Mutating a nanobody against glucosamine 6-phosphate N-acetyltransferase

The target was glucosamine 6-phosphate N-acetyltransferase: MEYKVVLGDWDSLQPPARLVRDEVFIQEQKVPVEEEWDDMDKECLHAVAYDKNGETLGTARLLPDGHIGRMAVRKIGRGFGVGGAMLKLLILQAKERGHKEVVLSAQIHAEKFYTRHGFVREGEEYMDAGIPHVQMRHVFV

The starting nanobody, numbered sequentially rather than by an antibody scheme, was: DVQLQASGGGSVQAGGSLRLSCVASQNRFPGGIMGWYRQVPGSQRERVALIMGRKTRYAGSVEGRFTISRDNAKNSIYLQMNNLKPEDSAVYYCRAYGSHSYWGQGTQVTVSS

The two are predicted to dock like this:
């Protein structure tokens, strides 16, 4: 599958990002609406992945402090490296901003994915919106 | 799931001070973003202060008077409110921004003329 990743602010990427988050977090994972949407999106750099036909495949965000969150890939886009492509671009942007590291709260089922991208588990598991999570950190060398 | 407990509200005369506390039931915010919000009846909640790692951000109406701080050992954030004005009267809420966002229970602040 051919796809590309676009970086932008919330003003430009809100519609495709909302589509992915609604499908993956709210509908599939049953995250309550009031827990999914917050007022940090306006502060973030966003990534959106599209296939060659313009179909939205995934989204993620980079917060001003170097946290990465809201990483989601629609079922139709899974298994093609879409999440890794978005993650690599956000990590590159964090480095260019002068961050020394990036941090995220990983769903446990995705821990191996983040480990392959240089993140290391930190601390104990916890529940977030009914889903097991663990903090993971990638310190730049 | 995380429970956030806000406390420290009360009544004070204009020019006075209060310190609000918000305690998380578990360590769900390992260096994450947390904030204080306030709401007067009939209005939307407005963001008052954020803490993002070591960085802080404030609403213009409270900048220079309010200070947000964090004590990770106690899973707590605080809002020091100085030189209070009647327009600061509101229910104050804390919020945590993990993988998903959570609200705490509110605490009433009343500032009299």
């Amino acid at each position: 599958m051919e796809y590309k990743v676009v970086l932008g602010d919330w003003d430009s990427l809100q519609p495709p990002a909302r589509l992915v988050r609604d499908e993956v977090f709210i509908q599939e994972q049953k995250v309550p609406v009031e827990e999914e949407w917050d007022d940090m999106d306006k502060e973030c750099l966003h990534a959106v992945a599209y296939d060659k036909n313009g179909e939205t495949l995934g989204t993620a965000r980079l917060l001003p402090d170097g946290h990465i969150g809201r990483m989601a890939v629609r079922k139709i886009g899974r298994g093609f490296g879409v999440g890794g492509a978005m993650l690599k671009l956000l990590i590159l942007q964090a480095k260019e901003r002068g961050h020394k590291e990036v941090v995220l709260s990983a769903q446990i089922h995705a821990e191996k994915f983040y480990t392959r991208h240089g993140f290391v588990r930190e601390g104990e598991e916890y529940m977030d919106a009914g889903i097991p999570h663990v903090q993971m950190r990638h310190v730049f060398v | 799931d995380v429970q956030l407990q806000a406390s420290g509200g009360g009544s004070v005369q204009a020019g006075g001070s209060l310190r609000l506390s918000c305690v998380a039931s578990q360590n769900r915010f390992p260096g994450g973003i947390m904030g204080w919000y306030r709401q007067v009846p009939g209005s939307q909640r407005e963001r008052v202060a954020l803490i993002m790692g070591r960085k802080t951000r404030y609403a213009g109406s409270v900048e220079g008077r309010f200070t947000i701080s964090r004590d990770n050992a106690k899973n707590s954030i605080y809002l020091q409110m100085n030189n209070l004005k009647p327009e600061d009267s509101a229910v104050y809420y804390c919020r945590a921004y993990g993988s998903h966002s959570y609200w705490g229970q509110g605490t009433q602040v009343t500032v009299s003329s």

All structures and binding effects described here were predicted by computation, not measured in the laboratory.

The first round put proline in place of the binder's Ile33 (CDR1), which lay against the target's Met40, Leu63 and Asp65, and arginine in place of Tyr102 (CDR3), which touched Glu35 and hydrogen-bonded to Asp128 and Ala129. In the prediction, the pair seemed to enhance affinity, and this variant became the template. Pro33 kept the same neighbours, while Arg102 retained only Glu35. Proline may have stiffened the loop, and arginine's charge plausibly suited the acidic surface.

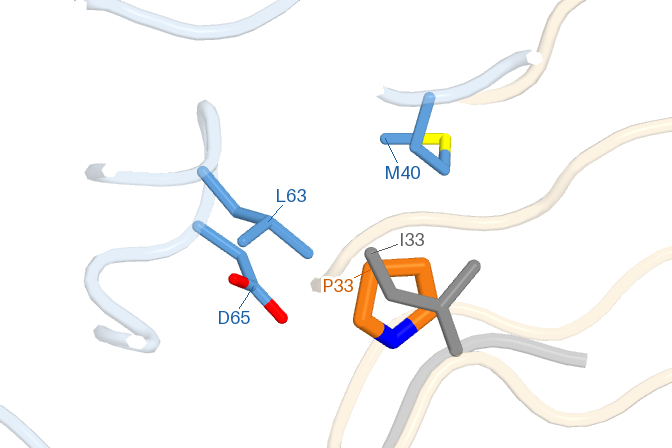
Proline in place of Ile33 beside the target's Met40, Leu63 and Asp65, with the old side chain gray, the new one orange and target residues blue. Dashes in these pictures mark polar contacts in a single prediction; some don't hold up in repeat predictions, and the text doesn't count them.

Next came leucine in place of Phe29, a CDR1 residue without a steady contact, and proline in place of Gly32, whose backbone hydrogen-bonded to the target's His67. It would seem that these mutations left predicted affinity about where it was, so the template stayed. The Leu29 backbone bonded to the target's Gln135 and Arg137, but Pro32, lacking an amide hydrogen, only grazed His67. Gain and loss may have cancelled.

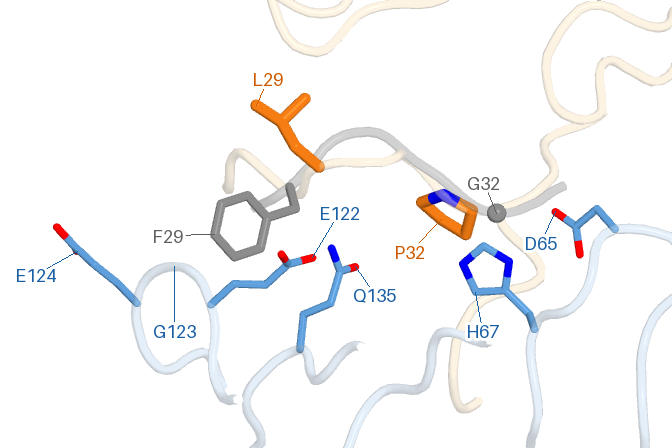
Leucine at 29 and proline at 32, near the target's Asp65, His67 and Gln135.

The third round placed methionine at Arg57 (CDR2), which formed a salt bridge with the target's Glu43, and threonine at Tyr97 (CDR3), which rested on Asp38 and Met40 and hydrogen-bonded to Asp39. Against the target, the variant was predicted to perform worse than the template. The salt bridge disappeared, and Thr97 reached only Met40. Losing either the charge or the broad ring could have been responsible.

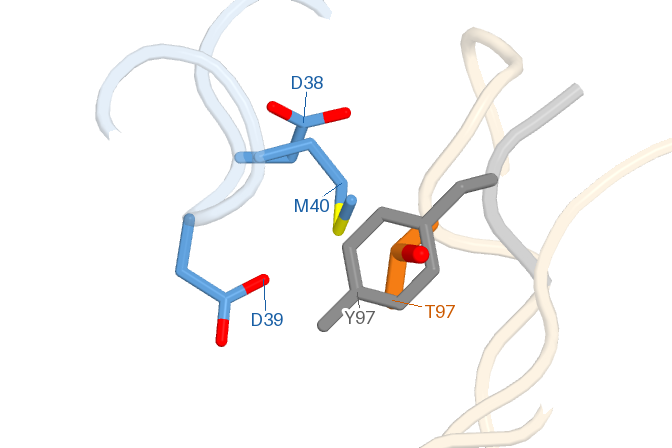
Threonine in place of Tyr97, with the target's Asp38, Asp39 and Met40.

Methionine in place of Leu50 (CDR2), which touched the target's Met40, was then paired with tryptophan in place of Arg102, which lay against the target's Glu35. Compared with the template, this produced far looser modelled binding. Position 50 kept its contact, but Trp102 left Glu35 and merely brushed Asp128. The binder's His100 also stopped resting on Glu35, suggesting that the bulky indole unsettled CDR3.

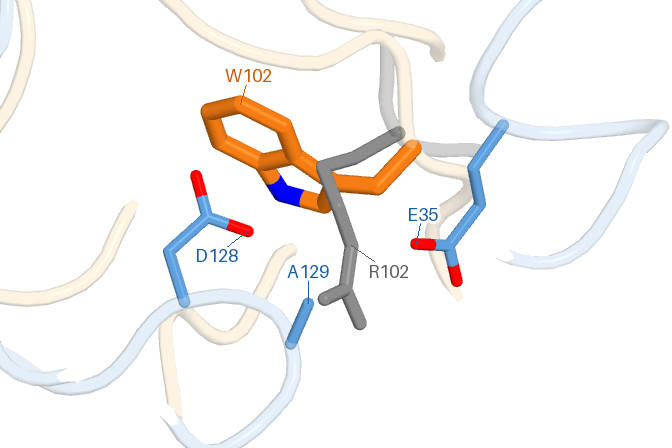
Tryptophan in place of Arg102, with the target's Glu35, Asp128 and Ala129.

The fifth round introduced lysine in place of Tyr97 and proline in place of Arg95, a CDR3 residue that hydrogen-bonded to the backbone of the target's Trp37 and lay against Asp38. In the computational screen, the pair was predicted to weaken binding greatly. No reliable bound arrangement emerged. Proline could not have supplied arginine's hydrogen bond and may have distorted the base of the loop, while lysine lacked tyrosine's flat surface.

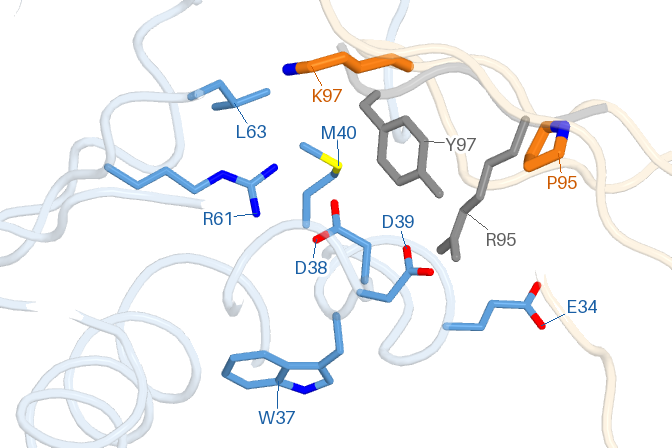
Lysine at 97 and proline at 95, laid onto the template's pose near the target's Trp37, Asp38, Asp39 and Met40.

The following round tried arginine in place of Gly32, the partner of the target's His67, with tyrosine in place of Arg95. These mutations seemed to diminish predicted affinity sharply. Both new side chains made only glancing contacts, and the binder's Ser101 lost its hydrogen bonds to the target's Glu35 and Asp38. Arg95 may have helped to hold CDR3 against this acidic stretch.

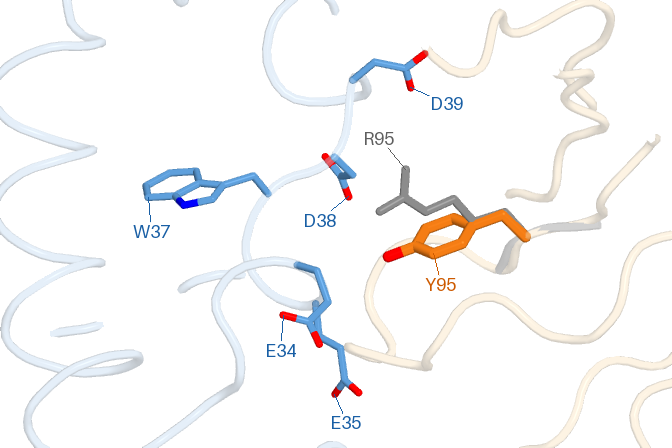
Tyrosine in place of Arg95, with the target's Glu35, Trp37 and Asp38.

Round seven combined tyrosine in place of Phe29, which had no stable partner, with asparagine in place of Met52 (CDR2), which rested on the target's Pro64. It would seem that this left computed affinity much lower. The complex could not be modelled with confidence, although a short polar amide was plausibly a poor substitute for methionine against a nonpolar proline ring.

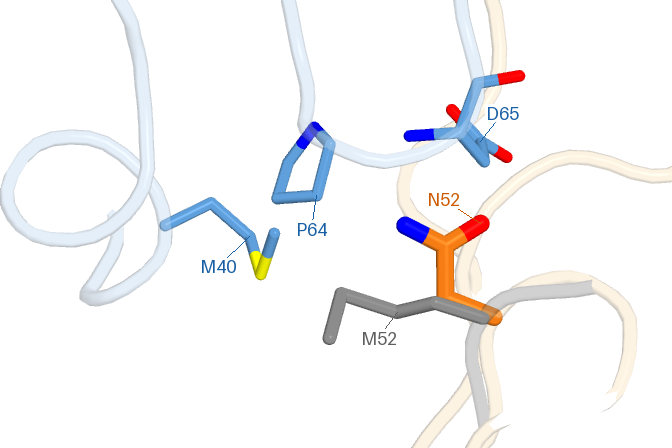
Asparagine in place of Met52, laid onto the template's pose near the target's Met40, Pro64 and Asp65.

In round eight, phenylalanine took the place of Gly53, a CDR2 residue with no lasting contact, and isoleucine that of Arg95, beside the target's Trp37 and Asp38. The variant was predicted to perform worse than the template. Phe53 reached the target's Asp65, but Ile95 held no contact. The added ring apparently did not make up for a long, charged hydrogen-bond donor.

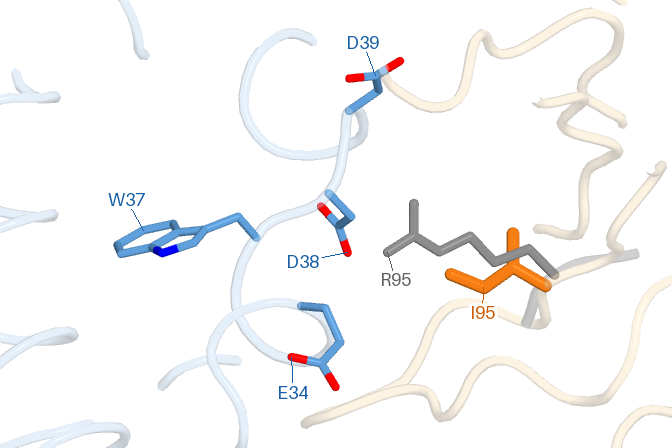
Isoleucine in place of Arg95, with the target's Glu34, Trp37, Asp38 and Asp39.

Valine in place of Gly31 (CDR1), which just brushed the target's His67, was next combined with histidine in place of Arg95. Relative to the template, this produced much looser predicted binding. Val31 settled against the target's His67, Val103 and Gln135, yet His95 found no steady partner, and the binder's Ser101 let go of Asp38. Histidine, shorter and mostly neutral, probably could not stand in for arginine.

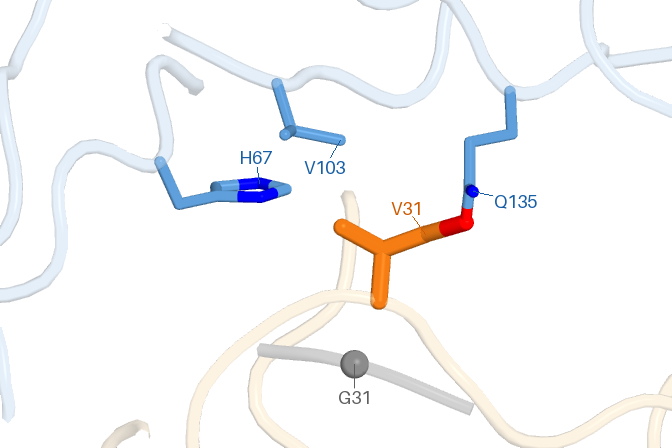
Valine in place of Gly31, with the target's His67, Val103 and Gln135.

The tenth round put arginine in place of Pro33, on the target's Met40, Leu63 and Asp65, and lysine in place of His100. This CDR3 histidine sat among the target's Phe25, Val31, Glu35 and Glu36, hydrogen-bonding to Glu36 and, through its backbone, Asp128. The mutations were predicted to weaken binding severely. No dependable pose was found. Both sites were partly nonpolar and may have suited compact residues better than long, charged ones.

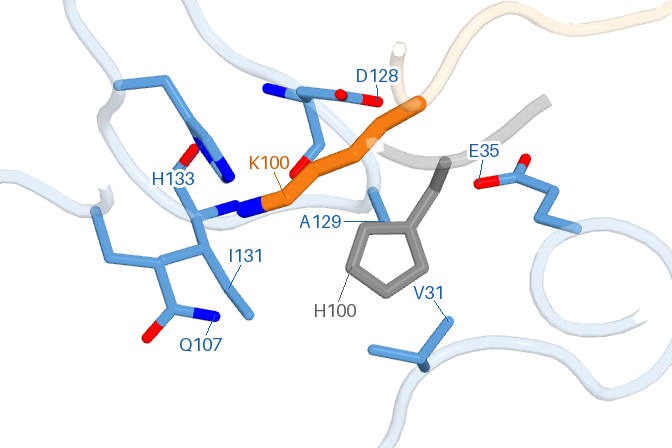
Lysine in place of His100, laid onto the template's pose near the target's Val31, Glu35, Asp128 and Ala129.

Round eleven brought glutamate in place of Phe29, which made no persistent contact, and aspartate in place of Leu50, next to the target's Met40. In the model, these seemed to diminish affinity greatly. The binder's placement became uncertain. Added negative charge was probably unwelcome near so acidic a surface, and aspartate offered Met40 little nonpolar contact.

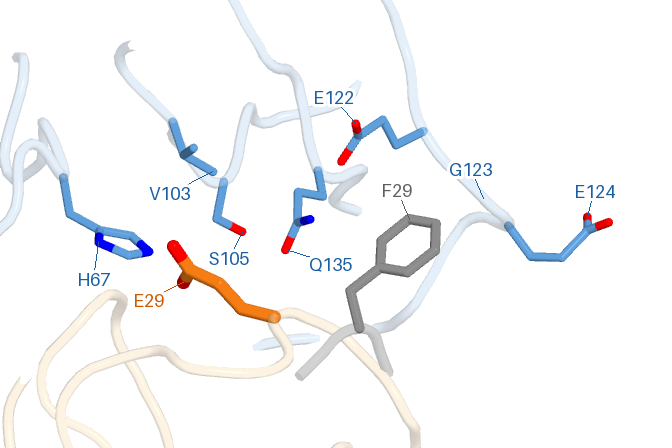
Glutamate in place of Phe29, with the target's His67, Glu122, Glu124 and Gln135.

Aspartate in place of Tyr97, which lay along the target's Asp38, Asp39 and Met40, was then tested with tryptophan in place of Arg102, the neighbour of the target's Glu35. It would seem that predicted affinity ended far lower. No trustworthy complex resulted. Asp97 would have faced two like charges, and Trp102 had already accompanied a large decline in round four.

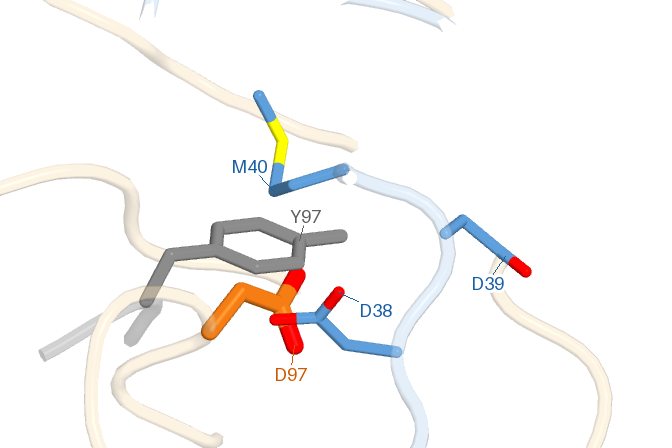
Aspartate in place of Tyr97, with the target's Asp38, Asp39 and Met40.

Round thirteen exchanged both CDR3 arginines, with threonine in place of Arg95, beside the target's Trp37 and Asp38, and glutamate in place of Arg102, beside Glu35. The variant was predicted to perform far worse than the template. Its pose was unresolved, but removing two positive charges and adding a negative one probably set the loop against the target's carboxylates.

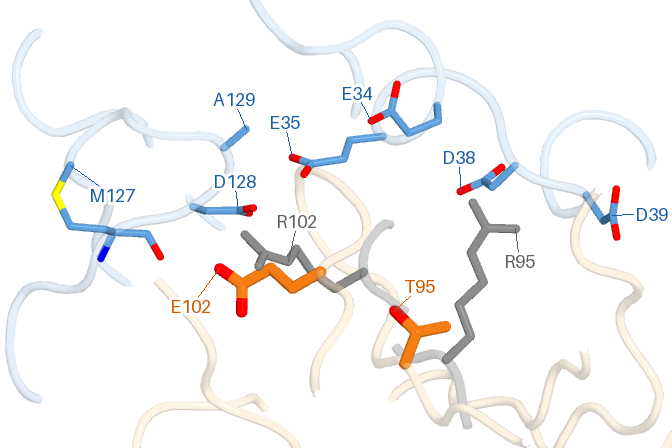
Glutamate at 102 and threonine at 95, near the target's Glu34, Glu35, Asp38 and Asp128.

The next round removed two hydroxyls from CDR3. Phenylalanine took the place of Tyr97, which hydrogen-bonded to the target's Asp39, and alanine that of Ser99, which bonded to His133 and, through its backbone, Arg70. Compared with the template, this produced tighter modelled binding, and the variant became the new template. Phe97 lost the Asp39 bond but still covered Asp38 and Met40. Ala99 kept the Arg70 bond, added a backbone bond to Asp128 and nestled against Asp128 and His133. Close fit apparently mattered more than either hydroxyl.

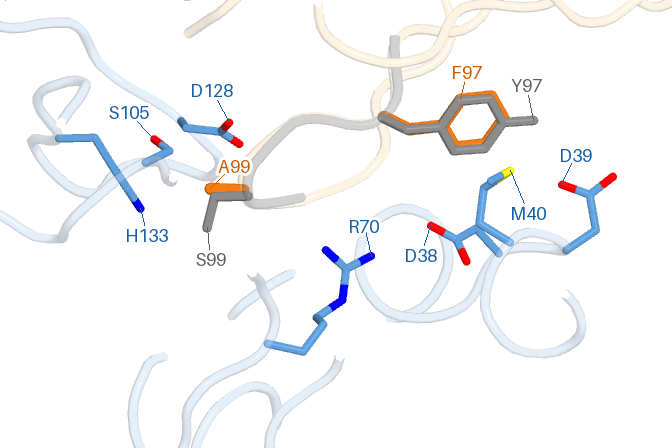
Alanine at 99 and phenylalanine at 97, with the target's Asp38, Met40, Arg70, Asp128 and His133.

Round fifteen placed proline at Gly32, by then only skimming the target's Asp65 and His67, and isoleucine at Leu50, on the target's Met40. The pair was predicted to strengthen binding and was carried forward. Pro32 and Ile50 touched the target only lightly, the binder's Pro33 gained His67, and Ala99 lost its backbone bond to Asp128. These contacts did not clearly explain the gain, though consecutive prolines may have steadied CDR1.

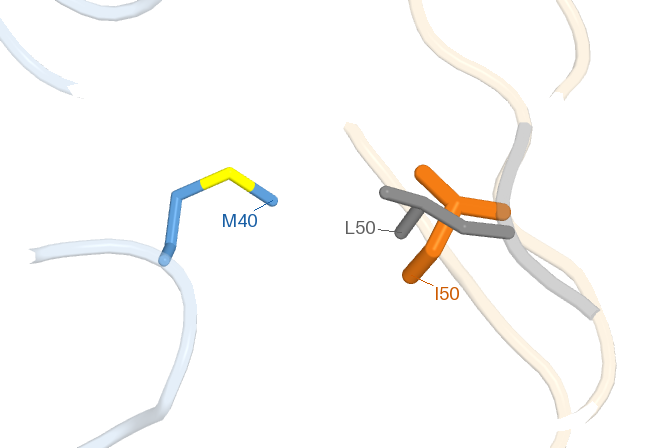
Isoleucine in place of Leu50, with the target's Met40.

This variant was the best overall, with a confidently modelled interface and far better predicted binding than the starting nanobody. It carried Pro32, Pro33, Ile50, Phe97, Ala99 and Arg102: DVQLQASGGGSVQAGGSLRLSCVASQNRFPGPPMGWYRQVPGSQRERVAIIMGRKTRYAGSVEGRFTISRDNAKNSIYLQMNNLKPEDSAVYYCRAFGAHSRWGQGTQVTVSS

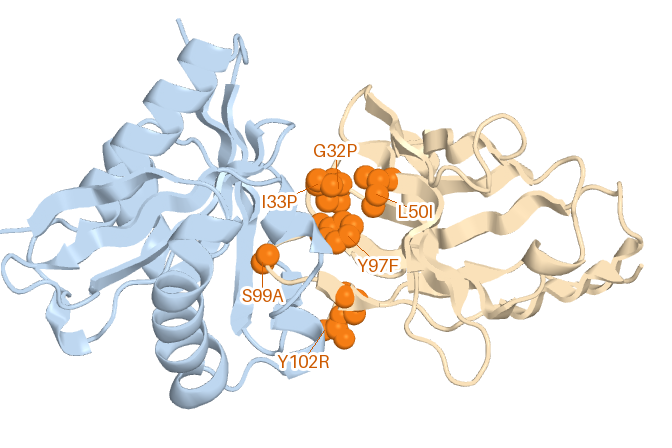
The final complex, with the target pale blue, the binder pale orange and side chains differing from the start as orange spheres.

Because mutations came in pairs, individual contributions remained inferences. The predictions favored a binder that met the target's acidic face with positive charges and hydrogen-bond donors: Arg102 at Glu35, Arg57 at Glu43, the unvaried framework residues Tyr37 and Arg47 at Asp39, and Arg95 at Asp38 and the backbone of Glu34 and Trp37. Every variant lacking Arg95 fared worse.

Around the target's Met40, Leu63 and Pro64, they favored nonpolar side chains, namely phenylalanine at 97, proline at 33, methionine at 52 and a branched aliphatic residue at 50. They also favored a small residue at 99 against the target's His133, with His100 retained beside Phe25 and Val31. The changes to avoid, by these predictions, were added acidic residues, tryptophan at 102, loss of the ring at 97, and long charged side chains at 33 and 100.